# Nanobody variants against a bacterial ribosomal subunit interface protein

Target, a bacterial ribosomal subunit interface protein: MQMQINSDRNIGIDEARQAVITDSVESALGRFSEGITLLEVHLSDQNSDKKGGHDDIRCLLEARLEGHQPIAVAHRAADVDLAVEGATVRLIKLIKHSRERLREQQSQRTDPDPSAPEPEDES

Starting nanobody, numbered sequentially along the chain: EVQLVESGGGLVQPGGSLTLSCAASGFTFSYNNMAWYRQAPGKKRELVAFINIGGRTIYMDSVKGRFTISRDNAKNSVYLQMNSLRAEDTAVYYCAASNYARGSSSWGQGTLVTVSS

Backbone model:
Amino acid sequence: MQMQINSDRNIGIDEARQAVITDSVESALGRFSEGITLLEVHLSDQNSDKKGGHDDIRCLLEARLEGHQPIAVAHRAADVDLAVEGATVRLIKLIKHSRERLREQQSQRTDPDPSAPEPEDES
Amino acid sequence: EVQLVESGGGLVQPGGSLTLSCAASGFTFSYNNMAWYRQAPGKKRELVAFINIGGRTIYMDSVKGRFTISRDNAKNSVYLQMNSLRAEDTAVYYCAASNYARGSSSWGQGTLVTVSS
Repeated sequence: MQMQINSDRNIGIDEARQAVITDSVESALGRFSEGITLLEVHLSDQNSDKKGGHDDIRCLLEARLEGHQPIAVAHRAADVDLAVEGATVRLIKLIKHSRERLREQQSQRTDPDPSAPEPEDES
Repeated sequence: EVQLVESGGGLVQPGGSLTLSCAASGFTFSYNNMAWYRQAPGKKRELVAFINIGGRTIYMDSVKGRFTISRDNAKNSVYLQMNSLRAEDTAVYYCAASNYARGSSSWGQGTLVTVSS
């Protein structure tokens, strides 16, 4: 599995931080990374200029699956680590559900339906 | 209550050594990645060392070969062995824990390391 990390300029992700994110995401995915050819990590700062908002980082994970439609998930959190962790949990859940749909389709002899779940913000 | 308590900071001369400890409680330590961060006055907090639940380590370039992170899951503790200390290593050092299954992170209050002649 190949991983690319992209971030807004103001987040400032250095090489060691990128390595930590890569290791943490790969380790958490474990066997669920089978079939993923590319995982894109997009980090953006969702804070408004208005005071009273929380520090709010959004992580978008886009996974390209061998032989399947790509999938994407998003999560918002107070910091980069929490945003990536939350999005990773959502990705694992989505991969599990996608695999269950394939088993049901094989049992029912229906064509796979290409579906790209919309990223959801969860706060 | 989740707690991370750092200890072992102090004043040390350049070239010296120091061992930082972090005792964890209130969560399942073995399910957490652990890290040491540091913050010098007027600078942003930076990652120093990281150790995942399987024991894999990652270090910032300026500390590679001088610092070693380790963990002891039986003692709910993470350690930072700091050798060949330099004035630039002067900072407050923070222990941090993260749990990818829960999407959480926790921070200690920090321990001061001063490297000065």

All structures and effects on binding were computed predictions, and none was measured.

## CDR2 and Tyr100 of CDR3

The first mutant carried arginine in place of Phe50, a CDR2 residue whose ring rested on target Val20. Predicted binding was greatly reduced, and the starting nanobody remained the parent. The mutant could not be placed reliably on the target, probably because a charged, flexible side chain is a poor partner for a nonpolar valine.

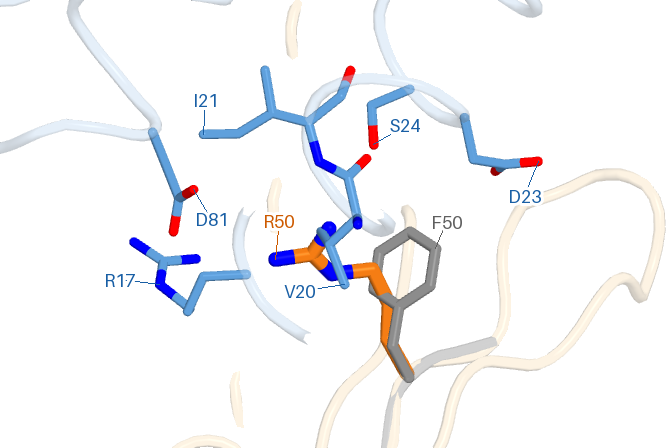
Arginine (orange) in place of Phe50 (gray), overlaid on the parent's pose, with target residues including Val20, Asp23 and Ser24 in blue. Here and below, any dashes link polar atoms that lie close in one sampled model; the text counts only contacts that most of the models share.

Leucine was tested in place of Ile58, which lay against target Ala19 and Val20. This mutant came out far behind in the prediction and had no well-defined binding mode. Because the two side chains share their size and nonpolar character, the position of the branch may matter for the fit against this helix.

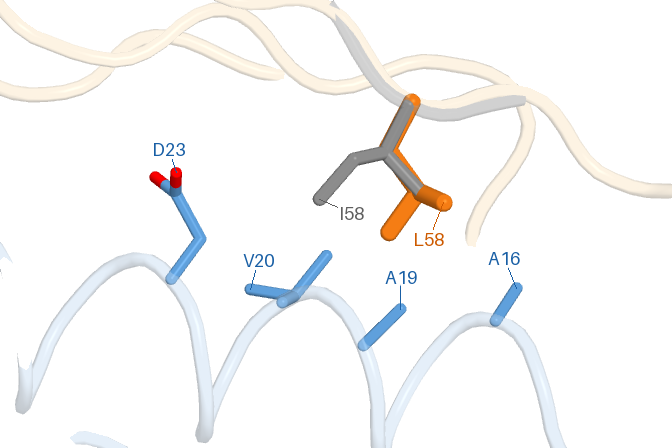
Leucine in place of Ile58, overlaid on the parent's pose beside target Ala19 and Val20.

In CDR3, phenylalanine was put in place of Tyr100, which contacted target Ser24, Val25, Ala28, Val84 and Glu85. Predicted binding was essentially unchanged, and the parent kept its tyrosine. The new ring still met Ser24, Val84 and Glu85, suggesting that the hydroxyl and the contacts with Val25 and Ala28 added little.

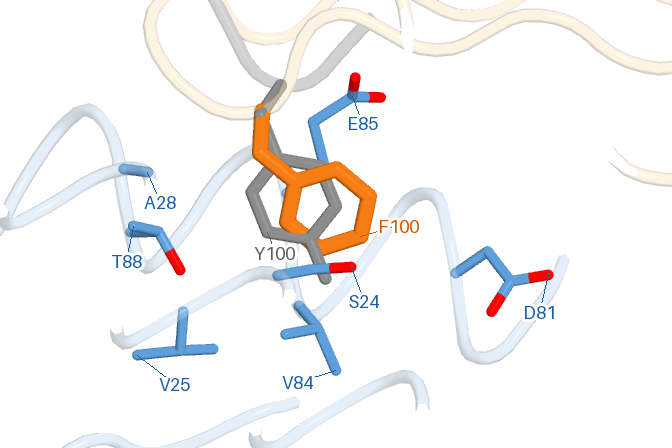
Phenylalanine in place of Tyr100, among target residues including Ser24, Val84 and Glu85.

The next mutant had serine in place of Asn52, a CDR2 residue hydrogen-bonded to target Asp23. The modelled interaction became much weaker, and no dependable complex emerged. Serine can also donate a hydrogen bond, but it may be too short to reproduce the one made by the amide.

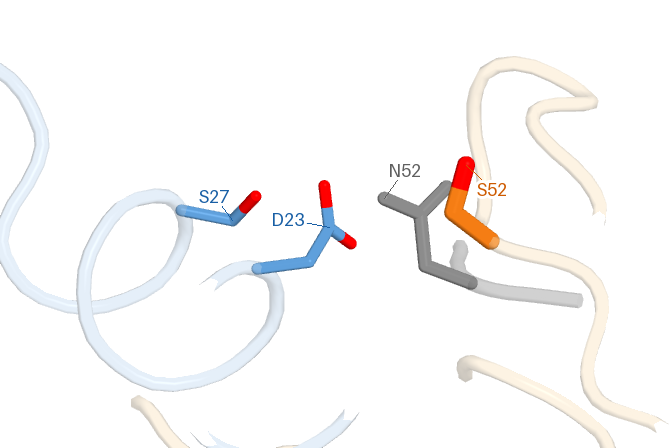
Serine in place of Asn52, with target Asp23 and Ser27.

Serine was also tried in place of Ile58, the neighbour of target Ala19 and Val20. The substitution was predicted to be strongly deleterious and left the nanobody's placement uncertain. A small polar side chain presumably could not cover this nonpolar patch as isoleucine did.

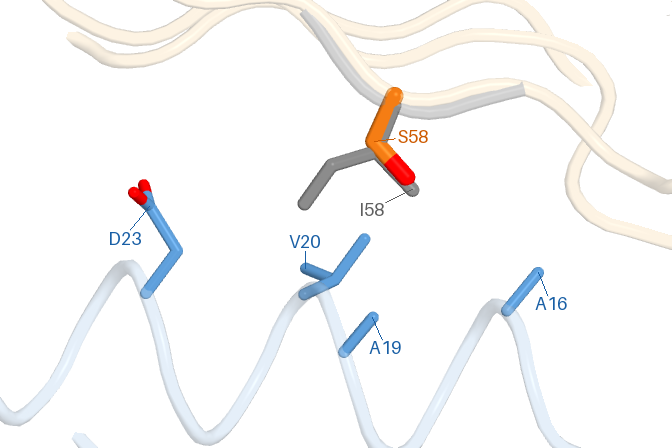
Serine in place of Ile58, superposed on the parent's pose near target Ala19 and Val20.

Tyrosine in place of Ile58 altered the same contact with target Ala19 and Val20. This mutant underperformed badly in silico, with no convincing bound arrangement. Together with leucine and serine, it suggested that the site depends on isoleucine's particular shape, for which neither bulk nor hydrophobicity alone compensates.

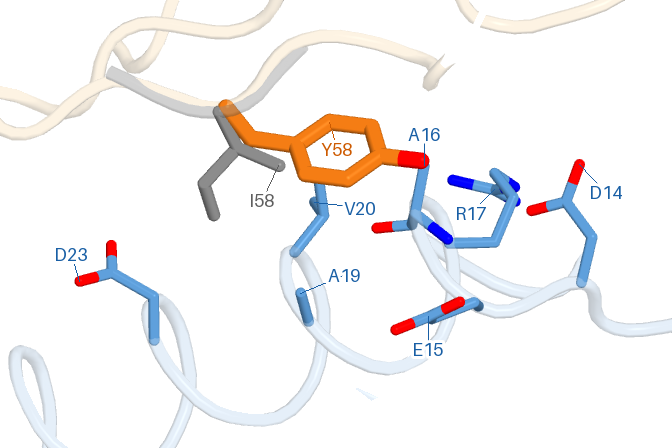
Tyrosine in place of Ile58, overlaid on the parent's pose, with target residues including Ala16, Ala19 and Val20.

Leucine was then introduced in place of Asn52, the hydrogen-bond partner of target Asp23. Predicted binding fell sharply, and the complex could not be modelled with confidence. Leucine is close to asparagine in size but has no side-chain donor, so this position probably needs both polarity and reach.

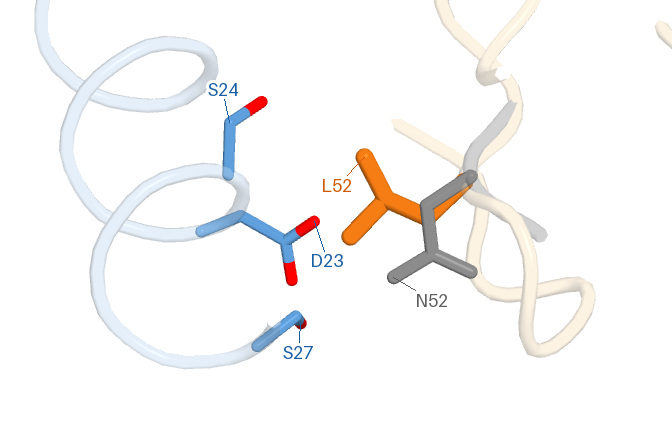
Leucine in place of Asn52, superposed on the parent's pose near target Asp23, Ser24 and Ser27.

## The CDR3 and CDR1 loops

Lysine was placed in CDR3 in place of Arg102, which had no consistent contact with the target. The mutant came out ahead in the prediction and became the parent. Lys102 only grazed target Val89, but a salt bridge appeared between nanobody framework residue Arg45 and target Asp79. The benefit may therefore have been indirect, arising from a shift in how the nanobody sat.

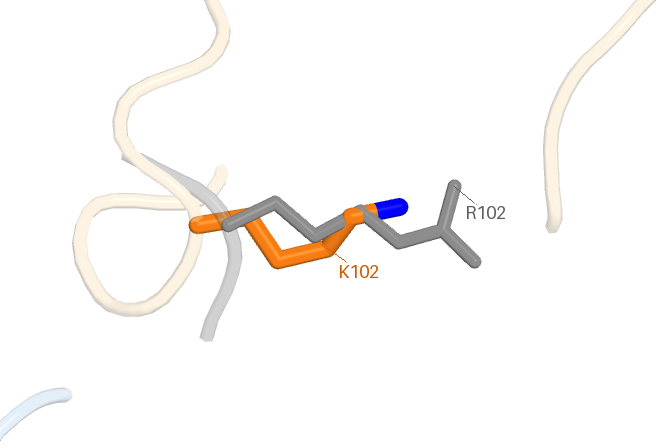
Lysine in place of Arg102, with the previous nanobody overlaid on the new pose and no target residue near enough to show.

On this background, isoleucine was tested in place of Tyr100, whose ring now lay against target Ser24, Val25, Val84 and Glu85. The modelled interaction got far weaker. Isoleucine retained Ser24, Val25 and Glu85 and added Ala28 and Thr88, but lost Val84. Since phenylalanine had been tolerated, a broad aromatic ring that reaches Val84 seems to suit this site between the helices.

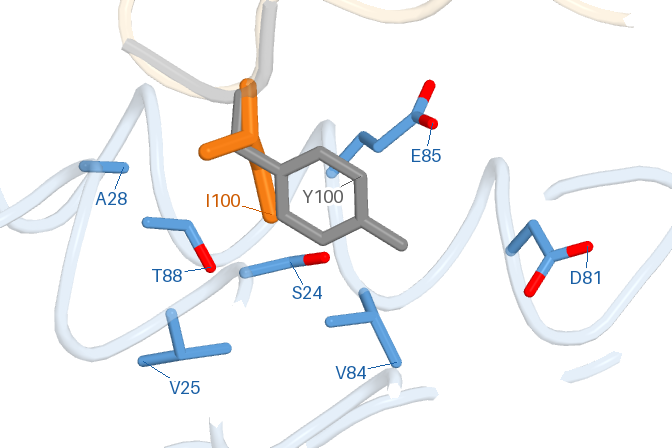
Isoleucine in place of Tyr100, with target residues including Ser24, Ala28, Val84 and Thr88.

In CDR1, tyrosine was introduced in place of Asn32, which made no persistent target contact. Predicted binding improved, and the substitution was carried forward. Tyr32 had no stable target partner either, although nanobody Phe50 gained a contact with target Asp23 and nanobody Ser105 a hydrogen bond to target Glu85. An effect on loop positioning is possible, but no direct contact explained the gain.

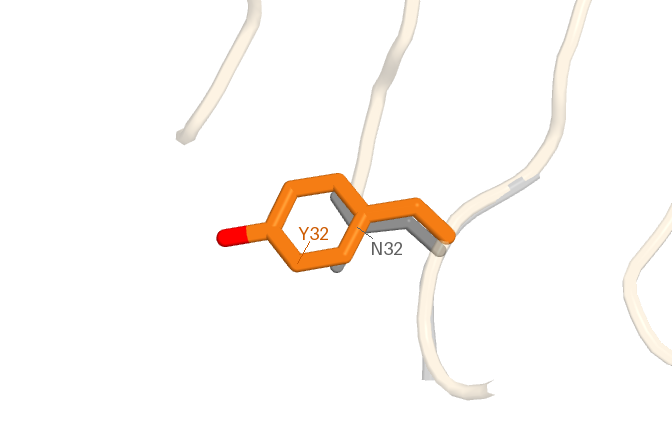
Tyrosine in place of Asn32, with no target residue close enough to be drawn.

Another mutant had aspartate in place of Ala101, a CDR3 residue that sat against target Ala28. It fell far behind the parent in the prediction. Asp101 still contacted Ala28, so the likely cost was that of partly removing a carboxylate from water beside a nonpolar residue.

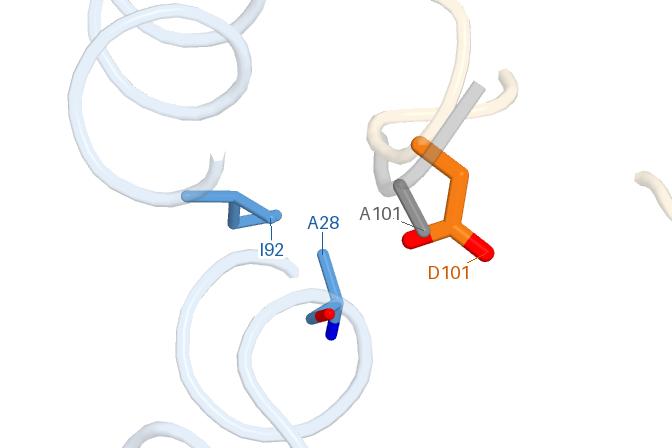
Aspartate in place of Ala101, with target Ala28 and Ile92.

Arginine was tried in place of Gly103, which lightly brushed target Glu85 and Val89. The substitution was predicted to be deleterious and was not kept. Despite its opposite charge, Arg103 made only marginal contact with Glu85, and the hydrogen bond from nanobody Ser105 to that glutamate was lost. Glycine may permit a loop conformation that a large side chain disturbs.

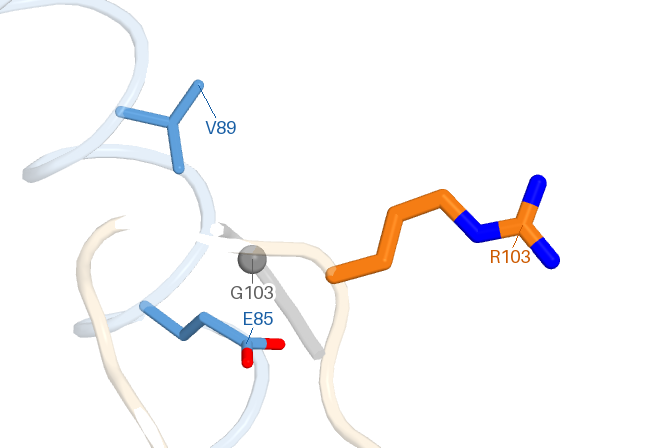
Arginine in place of Gly103, with target Glu85 and Val89.

Glutamine was put in place of Asn33, a CDR1 residue in glancing contact with target Asp23 and Ser24. This mutant outperformed the parent in silico and replaced it. Gln33 rested against Ser24 and formed a hydrogen bond to it, probably because the extra methylene brought the amide within reach.

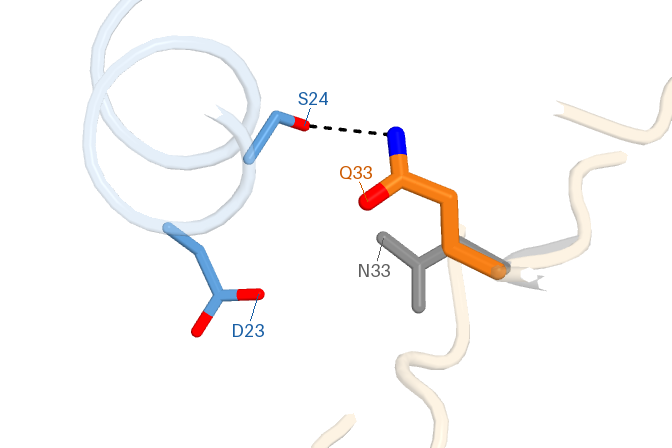
Glutamine in place of Asn33, with target Asp23 and Ser24.

## Phe50 in CDR2 and Asn99 in CDR3

Leucine was tested in place of Phe50, which in this parent contacted both Val20 and Asp23 of the target. Predicted binding was severely reduced, with no trustworthy placement of the nanobody. Nonpolar character alone was apparently insufficient, and the flat surface of the ring may be needed.

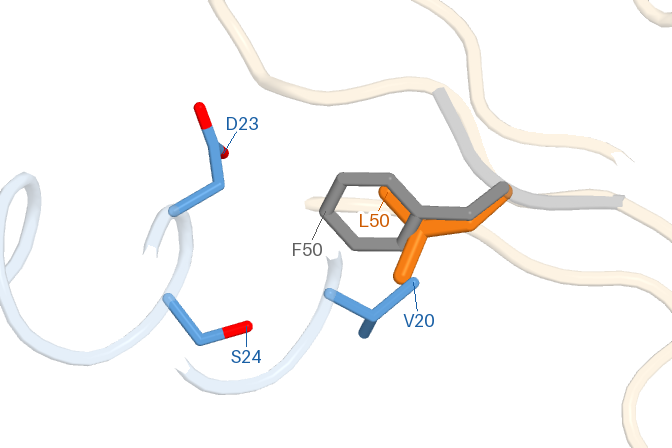
Leucine in place of Phe50, overlaid on the parent's pose near target Val20, Asp23 and Ser24.

Arginine in place of Phe50 was revisited in the same parent, where the ring met target Val20 and Asp23. The modelled interaction again became much weaker, and the binding mode was unresolved. Any attraction to Asp23 seemingly could not make up for losing the aromatic cover over Val20.

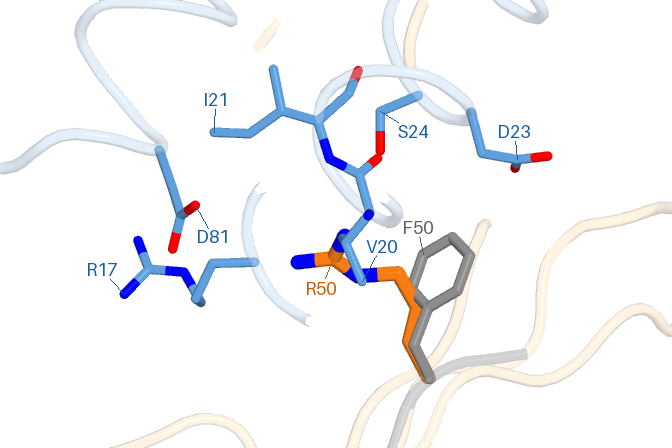
Arginine in place of Phe50, superposed on the parent's pose, with target residues including Val20, Asp23 and Asp81.

In CDR3, arginine was introduced in place of Asn99, which made only slight contact with target Glu85. The mutant came out behind in the prediction, and the parent was retained. Arg99 likewise only skimmed Glu85 and formed no salt bridge. The contacts did not account for the decline.

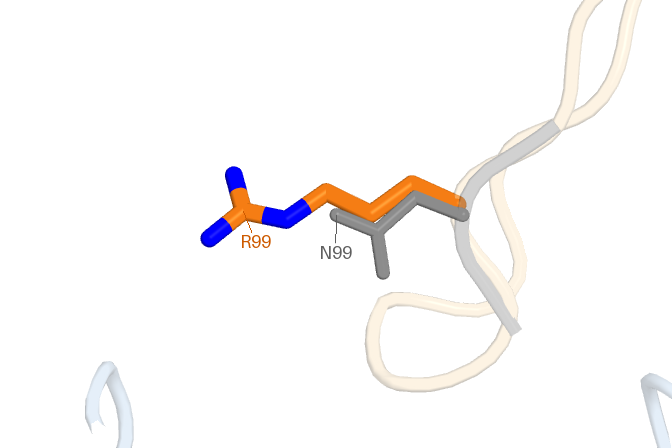
Arginine in place of Asn99, with no target residue near enough to show.

## The interface as a whole

The best design combined lysine in place of Arg102, tyrosine in place of Asn32 and glutamine in place of Asn33. Its complex was modelled with confidence, and it came out far ahead of the starting nanobody in the prediction.

Best design: EVQLVESGGGLVQPGGSLTLSCAASGFTFSYYQMAWYRQAPGKKRELVAFINIGGRTIYMDSVKGRFTISRDNAKNSVYLQMNSLRAEDTAVYYCAASNYAKGSSSWGQGTLVTVSS

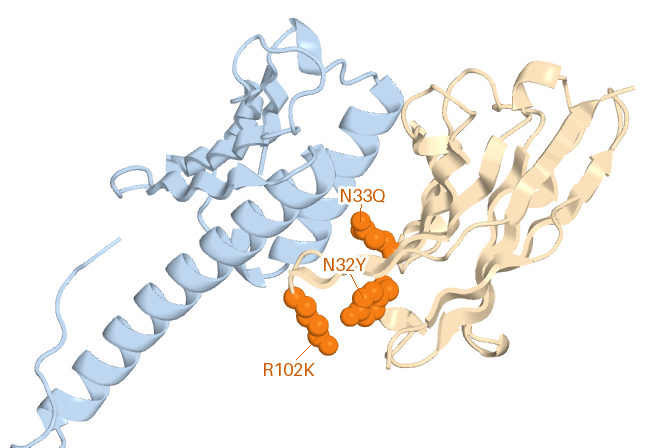
The whole complex, with the target in pale blue, the nanobody in pale orange and the substituted side chains Tyr32, Gln33 and Lys102 as orange spheres.

The predictions favored a binder that covered two largely nonpolar areas on the target's helices with closely fitting side chains. In one, nanobody Leu47, Phe50 and Ile58 gathered around target Val20, and no tested replacement for the ring at 50 or the isoleucine at 58 was tolerated. In the other, an aromatic residue at 100, either tyrosine or phenylalanine, spanned target Ser24, Val84 and Glu85, while the small, uncharged Ala101 met target Ala28.

Polar contacts completed the modelled interface. Target Asp23 received a hydrogen bond from nanobody Asn52 and a salt bridge from Arg56, and target Ser24 paired with the longer amide of Gln33. On the other helix, target Asp81 bonded to nanobody Tyr37, and target Glu85 to Ser105 and, through a backbone hydrogen bond, Ser104. Of these polar positions, only 33 and 52 were tested by substitution.

The predictions also favored Tyr32 and Lys102, probably for indirect reasons. They disfavored charge at 50 or 101, a non-aromatic residue at 50 or 100, reshaping Ile58 and removing the amide at 52. Arginine at 99 or 103 was disfavored too, even with the target's acidic Glu85 nearby.